# Designing a minibinder against a DUF484 family protein

The target is a DUF484 family protein from Sphingomicrobium.

Target sequence: MAEVIRFEDRALKALRDRLGAAEVERDELLAFARGHAGATASIHEAVLSLMACDSVPDLFATIVHRWAELLLVDHCAIALKAGEDAYRIDRTGNHRLESAWVTRAMGWGRVQMRATNHGDPLFGKIAPAIRTEALIPFEAGDGRLSGLILLGQEDSLPLDGDHGQALLGFLGETLGAMLMRCTKNR

Starting binder: MEEFVLTIDEIMRSGLSLDEVIELLEELYEEFAEEYGPDEAEFFAQFLERLIEKRRRKRGDDDDDDDDD

Here is the predicted structure of the unmutated complex.
Amino acid sequence: MAEVIRFEDRALKALRDRLGAAEVERDELLAFARGHAGATASIHEAVLSLMACDSVPDLFATIVHRWAELLLVDHCAIALKAGEDAYRIDRTGNHRLESAWVTRAMGWGRVQMRATNHGDPLFGKIAPAIRTEALIPFEAGDGRLSGLILLGQEDSLPLDGDHGQALLGFLGETLGAMLMRCTKNR
Amino acid sequence: MEEFVLTIDEIMRSGLSLDEVIELLEELYEEFAEEYGPDEAEFFAQFLERLIEKRRRKRGDDDDDDDDD
């Protein structure tokens, strides 16, 4: 009787062999701006936190209350467009924004990572303290909800251009997907 | 990318066995790797491995839960 080798064991070994498990484990201790390789594990955990949500309010609450710790950043907020209305959602609540400010900050819809002396005005009261920021676009597939995930650091940190942008882009893609799932169930 | 995330979500919420989940995720990985470059495929593979490990741990924890009540 032939023994069945479970795909699970073979798949896990193959995946780990490609990446070097020891280096991946060490990288989990680094912030996205300080240790770009360590950001992979932090990004995965942030994605999982969204996939565990069952409602739009839960998605936003997860980002503004949990992602600072998960991603090892100082500030997390959302600039949300809903129709003609726009809001900054942060730990202090919802704050009305001009929709045009969100549209302008989204630009061409790409992840923006930069060093700065003053954060984007969308950060509100904490903007003067921001020295490194990431603006991560998201859009639900039906177009009804869109905007930016706002990540901010009060330290001026080195940036890993294209690689960092790809990793952060996954966060926006995931938020868009989960927004679609949660709104379709209504 | 959005469609891949939605498909993963459906698989993970499906009630399928661990073995069935792994088979579907492997098929999804192969599809992803054909559409994206090696760096994106590597990131996705690491993510899928993490999902499998979380599913395995949760299954083990549930086995110990019978006598707390």

Every structure and effect described here rests on a computer model's assessment of the interface, not on measurement.

## Binder helices 2 and 3

Trial 1 makes three swaps in the starting binder: D19V, D39F and R50K. The resulting complex is predicted to be tighter. Neither aspartate has a lasting contact, whereas V19 rests against target E8, and F39 against target H163, A166 and L167. K50 keeps the arginine's contact with target H44 and its salt bridge to target E45. The added nonpolar contact plausibly helps, though no swap can be credited alone. This design becomes the incumbent, the best so far and the basis for further swaps.

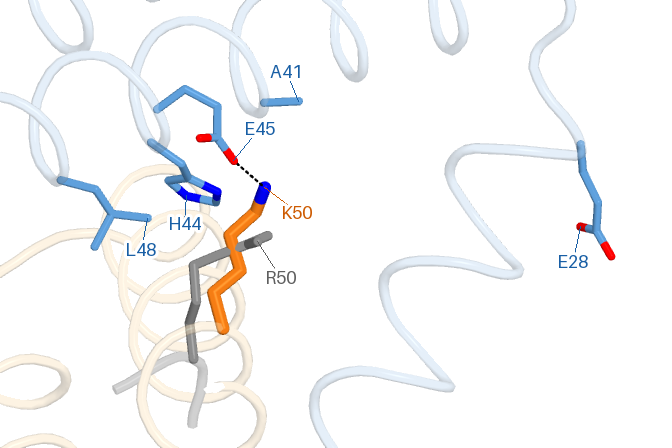
R50K is shown near target H44, E45 and L48, with the old side chain gray, the new one orange and target residues blue. The close-ups each come from a single predicted structure, whose polar contacts are dashed; the discussion ignores those that don't recur across predictions.

## Binder helix 1 and its neighbours

Trial 2 brings in R13H, F32K and E49V. Once they are in the sequence, affinity is expected to be lower. In the incumbent, R13 forms a salt bridge with target D54 and a hydrogen bond to the backbone of target M51. F32 touches target F170, and E49 lies near the like charge of target E23. The variant cannot be placed reliably, but a short, mostly neutral histidine would struggle to replace arginine. The incumbent stays.

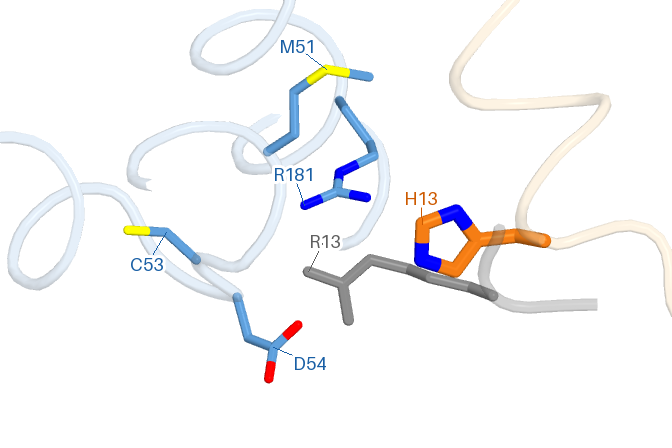
R13H is shown with target M51, D54 and R181.

Trial 3 introduces L6E, L18N and E40R, and the binder becomes much weaker in the prediction. The leucines contact target A177 and E8, respectively, while E40 only grazes target A166. The new contacts are uncertain, but making both leucines polar may cost nonpolar packing.

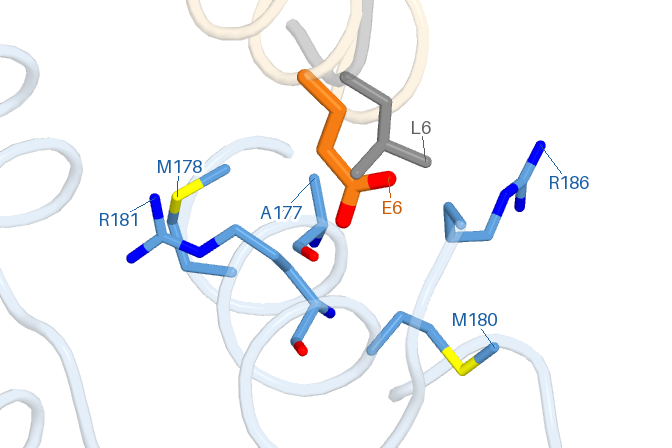
L6E is overlaid on the earlier pose, beside target A177, M180 and R181.

In trial 4, E2D, L6I and E10Y may render the binder far less potent at binding, according to the model. E2 lies against target E173, G176 and A177, L6 meets target A177, and E10 has no regular partner. No dependable arrangement emerges, and the old contacts do not explain so large a loss.

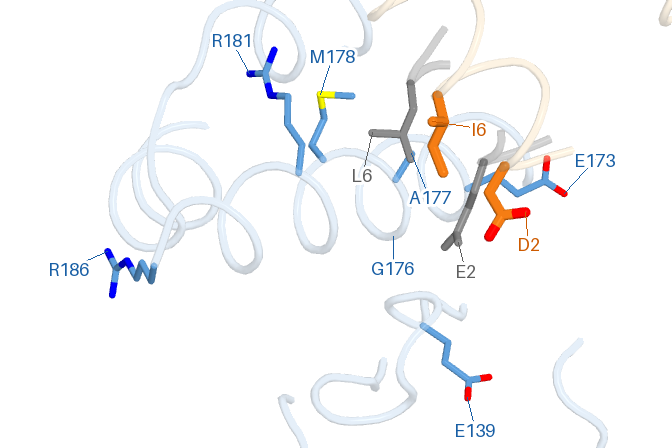
E2D and L6I are shown near target E173, G176 and A177.

## Around target H44 and F170

Trial 5 places F43Q, L51Q and K54R in helix 3. The modelled complex is likely much looser than the incumbent's. F43 nestles among target T40, I43, H44, L167 and F170, while L51 and K54 merely brush target L48. The variant's position is unresolved, but losing such a well-surrounded ring is the leading suspect.

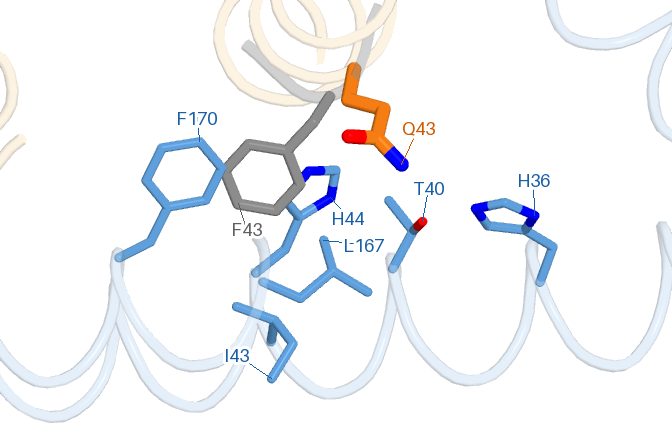
F43Q is overlaid on the earlier pose, among target T40, I43, H44, L167 and F170.

Trial 6 pairs E2M with E40M. With both in the sequence, predicted affinity is much higher. M2 retains contact with target G176 and A177, and makes a backbone hydrogen bond with target E173, whose charge the old glutamate shared. Where E40 hardly reached target A166, M40 lies against both it and target F170. Binder F44 now meets that ring too. Less repulsion and better nonpolar coverage probably contribute, and both swaps are carried forward.

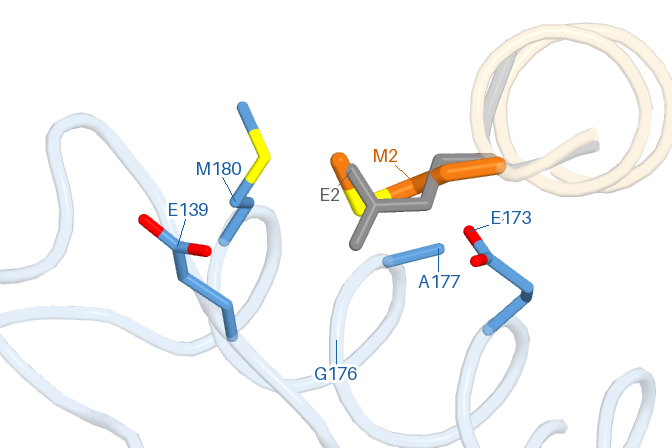
E2M is shown with target E173, G176 and A177.

Trial 7 introduces M1H, F39V and F44R, giving what is computed to be a far weaker binder. In the incumbent, M1 and F44 both touch target F170, and F39 covers target H163 and L167. No trustworthy pose results. A smaller side chain at 39, or polar groups beside target F170, could disrupt this largely hydrophobic patch.

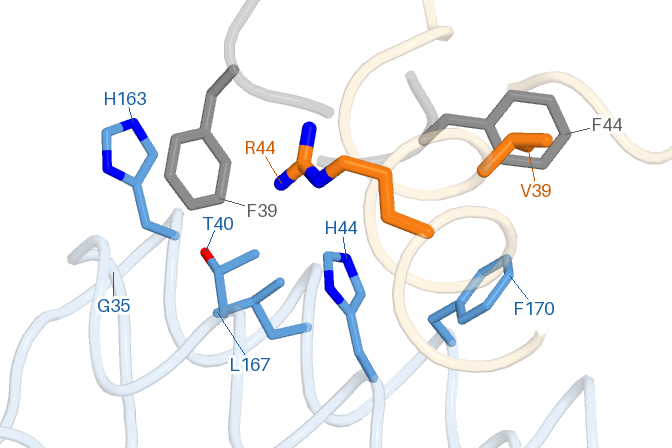
F39V and F44R are overlaid on the earlier pose, near target H163, L167 and F170.

In trial 8, F39Y, F43A and F44W are predicted to make the binder much less potent at binding. The three phenylalanines together cover a surface that includes target H44, H163, L167 and F170. Their replacements cannot be located with confidence, but alanine would leave the space at 43 mostly empty, and the larger rings may fit poorly.

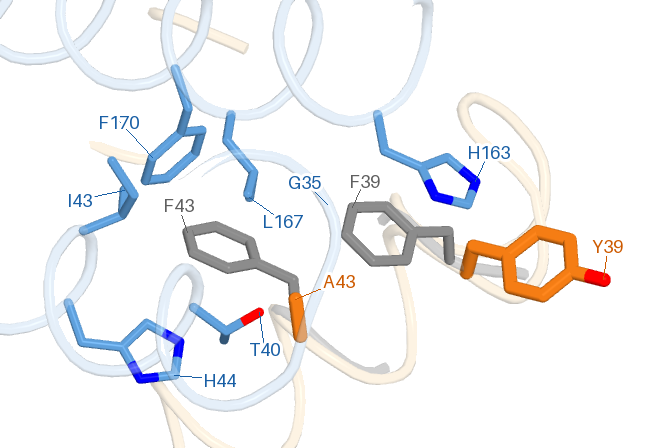
F43A and F39Y are overlaid on the earlier pose, by target I43, H44, H163 and L167.

Trial 9 combines L6M, F47W and L51H. The complex is expected to be much looser than the incumbent's. L6 contacts target A177 and M180, F47 sits against target H44, V47, L48 and M51, and L51 skims target L48. Tryptophan may be too bulky here, although without a reliable structure that remains a guess.

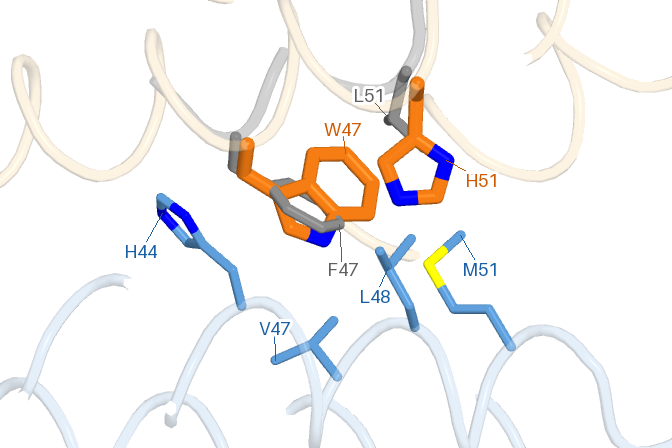
F47W and L51H are overlaid on the earlier pose, facing target H44, V47, L48 and M51.

Trial 10 makes R13L, F43L and F44L. Once these are in place, computed affinity is far lower. Leucine cannot reproduce the salt bridge from R13 to target D54, and it offers less flat surface than the two rings that meet target F170. The binding geometry is uncertain, so either loss could matter.

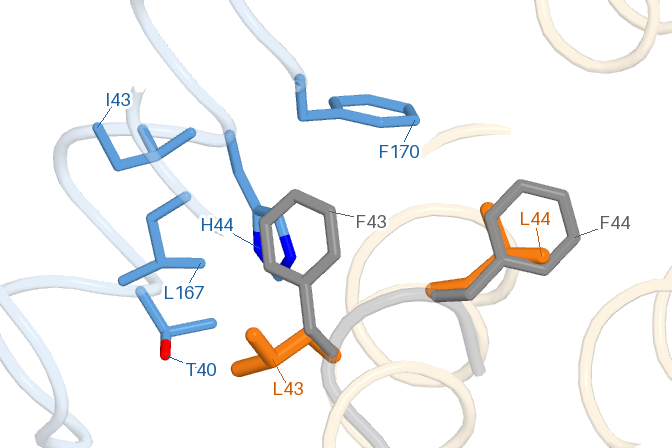
F43L and F44L are overlaid on the earlier pose, near target H44, L167 and F170.

## Along the binder's helical faces

In trial 11, M2I, L6V and K50Y may leave the binder far less potent at binding, the model suggests. I2 and V6 still touch target A177, but position 2 loses target G176 and the hydrogen bond with target E173, and position 6 loses target M180. Y50 trades the salt bridge to target E45 for a hydrogen bond. Binder F47 gains a backbone hydrogen bond with target H44 but leaves target M51. The lost contacts may be responsible, and beta-branched side chains also tend to suit helices poorly.

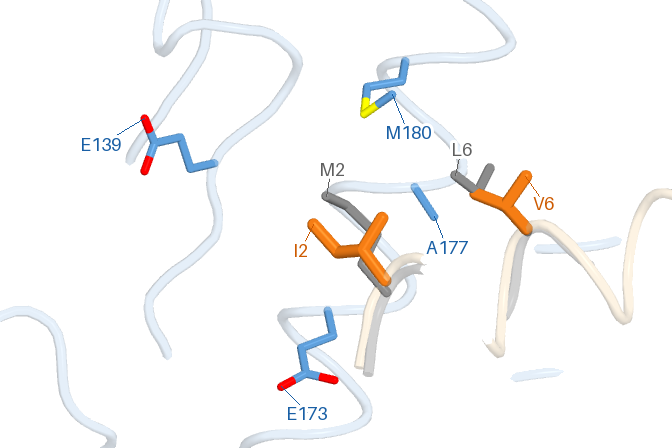
M2I and L6V are shown near target E173, A177 and M180, with the old binder overlaid on the new pose.

Trial 12 introduces D9K, F39W and F43Y, and the binder becomes much weaker as modelled, with no well-defined placement. D9 forms a salt bridge with target R181, which lysine would tend to repel. F39 and F43 both touch target L167, where a larger ring or a buried hydroxyl might be hard to accommodate.

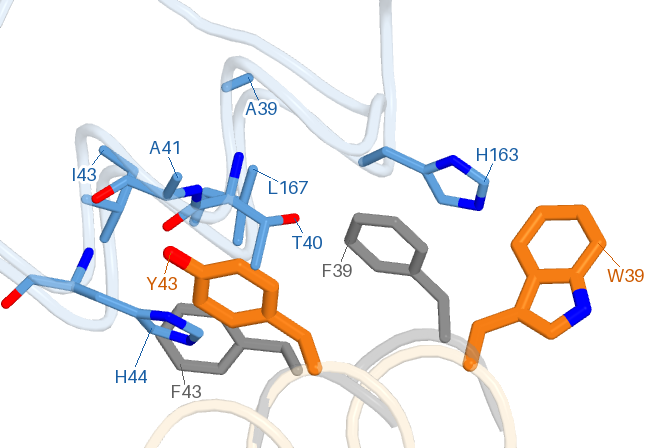
F43Y and F39W are overlaid on the earlier pose, by target T40, H44, H163 and L167.

Trial 13 combines L6Q, L25F and F47L. The predicted complex is tighter than the incumbent's. Q6 keeps target A177 but gives up target M180, and position 25 has no consistent target contact before or after. L47 holds target H44 and V47 while exchanging target L48 and M51 for F170. Binder F32, Q46 and L51 gain contacts with target F170, H44 and M51, respectively, as binder I8 draws away from target M51. The smaller residue at 47 may let its neighbours settle closer, though its effect is not isolated. All three swaps are carried forward.

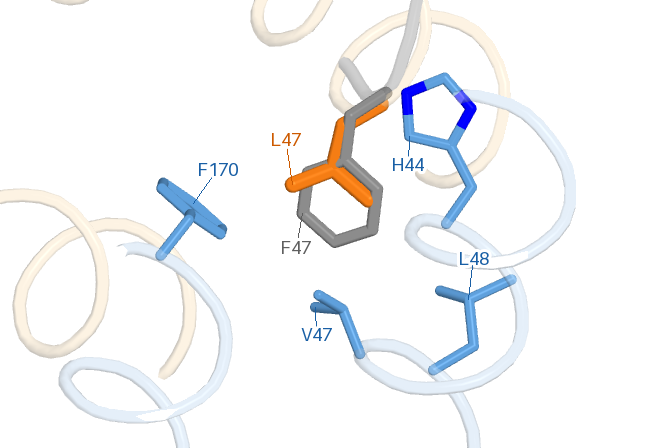
F47L is shown with target H44, V47, L48 and F170, with the old binder overlaid on the new pose.

Trial 14 makes D9I, V19N and E26Q. With these in the sequence, expected affinity is about unchanged. I9 loses the salt bridge to target R181 but still touches it and target M178, and adds target A177. N19 lets go of target F7 and E8, and Q26 loses a salt bridge to target R18. The binder shifts, with I8 regaining target M51 and F32 leaving target F170. New packing may offset the losses. The swaps are not kept.

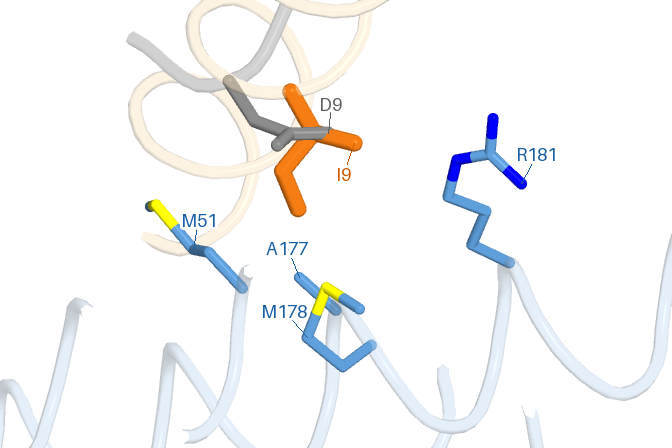
D9I is shown with target A177, M178 and R181.

Trial 15 introduces F39L, F43N and L51A, and the binder is predicted to become far weaker. The two rings meet the patch around target L167, and L51 now contacts target L48 and M51. Although the new contacts cannot be assigned, each swap removes nonpolar surface from helix 3, a plausible cause.

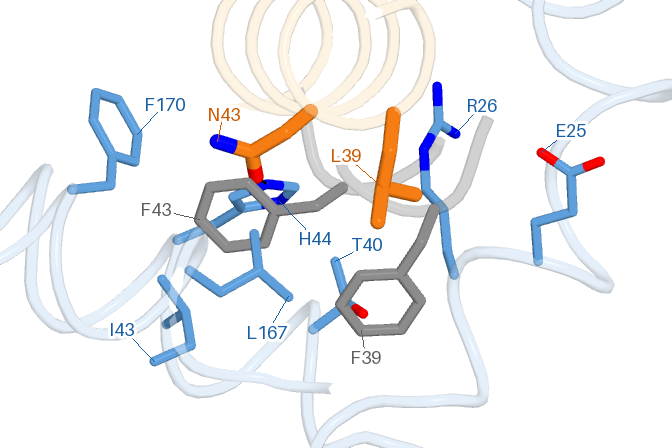
F43N and F39L are shown with target T40, I43, H44, L167 and F170.

In trial 16, I8L and S17T may render the binder less potent at binding, by the model's estimate. Isoleucine and leucine at 8 both just graze target M51, and loop position 17 has no stable partner either way. Binder M2 loses its packing against target E173, but the contacts at the swapped positions do not explain the decline.

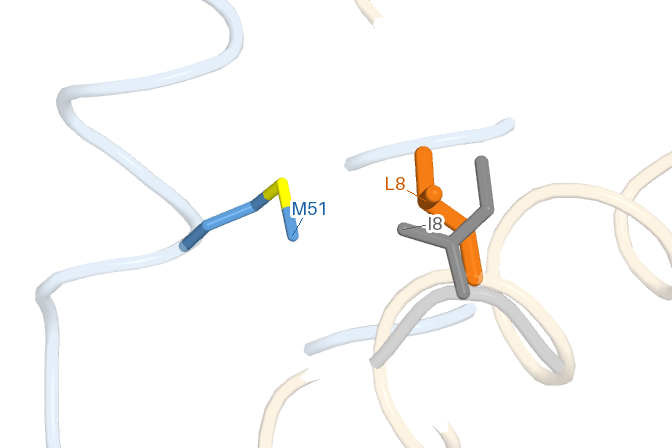
I8L is shown beside target M51.

Trial 17 combines M1N, I8Y and K50S. The computed complex is likely much looser than the incumbent's. M1 lies against target F170 and E173, I8 is at the edge of target M51, and K50 rests on target H44. The variant has no clear pose. Short polar residues at 1 and 50 may fail to reach their partners, or tyrosine may crowd position 8.

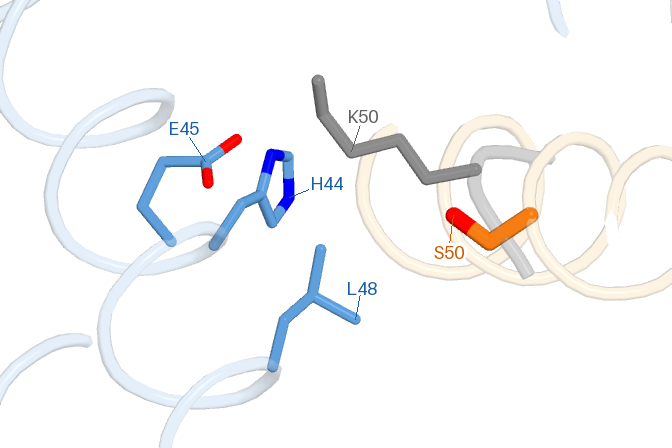
K50S is overlaid on the earlier pose, near target H44, E45 and L48.

## The whole interface

The best design is the incumbent from trial 13, carrying E2M, L6Q, D19V, L25F, D39F, E40M, F47L and R50K. Its interface is modelled with confidence, and it is predicted to bind far better than the starting binder.

Final sequence: MMEFVQTIDEIMRSGLSLVEVIELFEELYEEFAEEYGPFMAEFFAQLLEKLIEKRRRKRGDDDDDDDDD

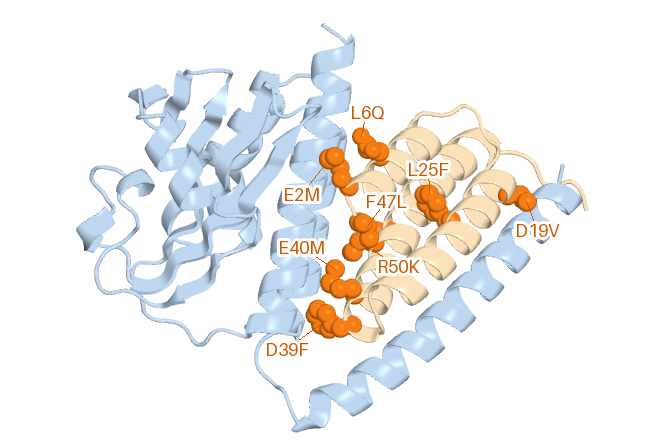
The final complex is shown with the target pale blue, the binder pale orange and side chains that differ from the start as orange spheres.

The predictions favor a hydrophobic face on binder helix 3, covering target H44, L167 and F170. F43 is central, supported by phenylalanines at 39 and 44, methionine at 40, and leucines at 47 and 51. Binder M1, V5 and F32 also gather around target F170, while methionine at 2 appears preferable to an acid beside target E173. On helix 2, nonpolar V19 and I22 cover target F7, E8, A11 and L12.

Around this core, binder D9 pairs with target R181, R13 with target D54, E26 and E30 with target R18, E42 with target R26, and E49 with target R16. Not every salt bridge seems essential, since a variant lacking those at 9 and 26 fares about the same, whereas both variants lacking R13 fare worse.

Because swaps always come in groups, advice on single positions is an inference. The predictions disfavor replacing F39, F43 or F44, even with other aromatic or hydrophobic residues. They also disfavor designs with tryptophan at 47, lysine at 9, a polar residue at 1, or a small or polar residue at 51.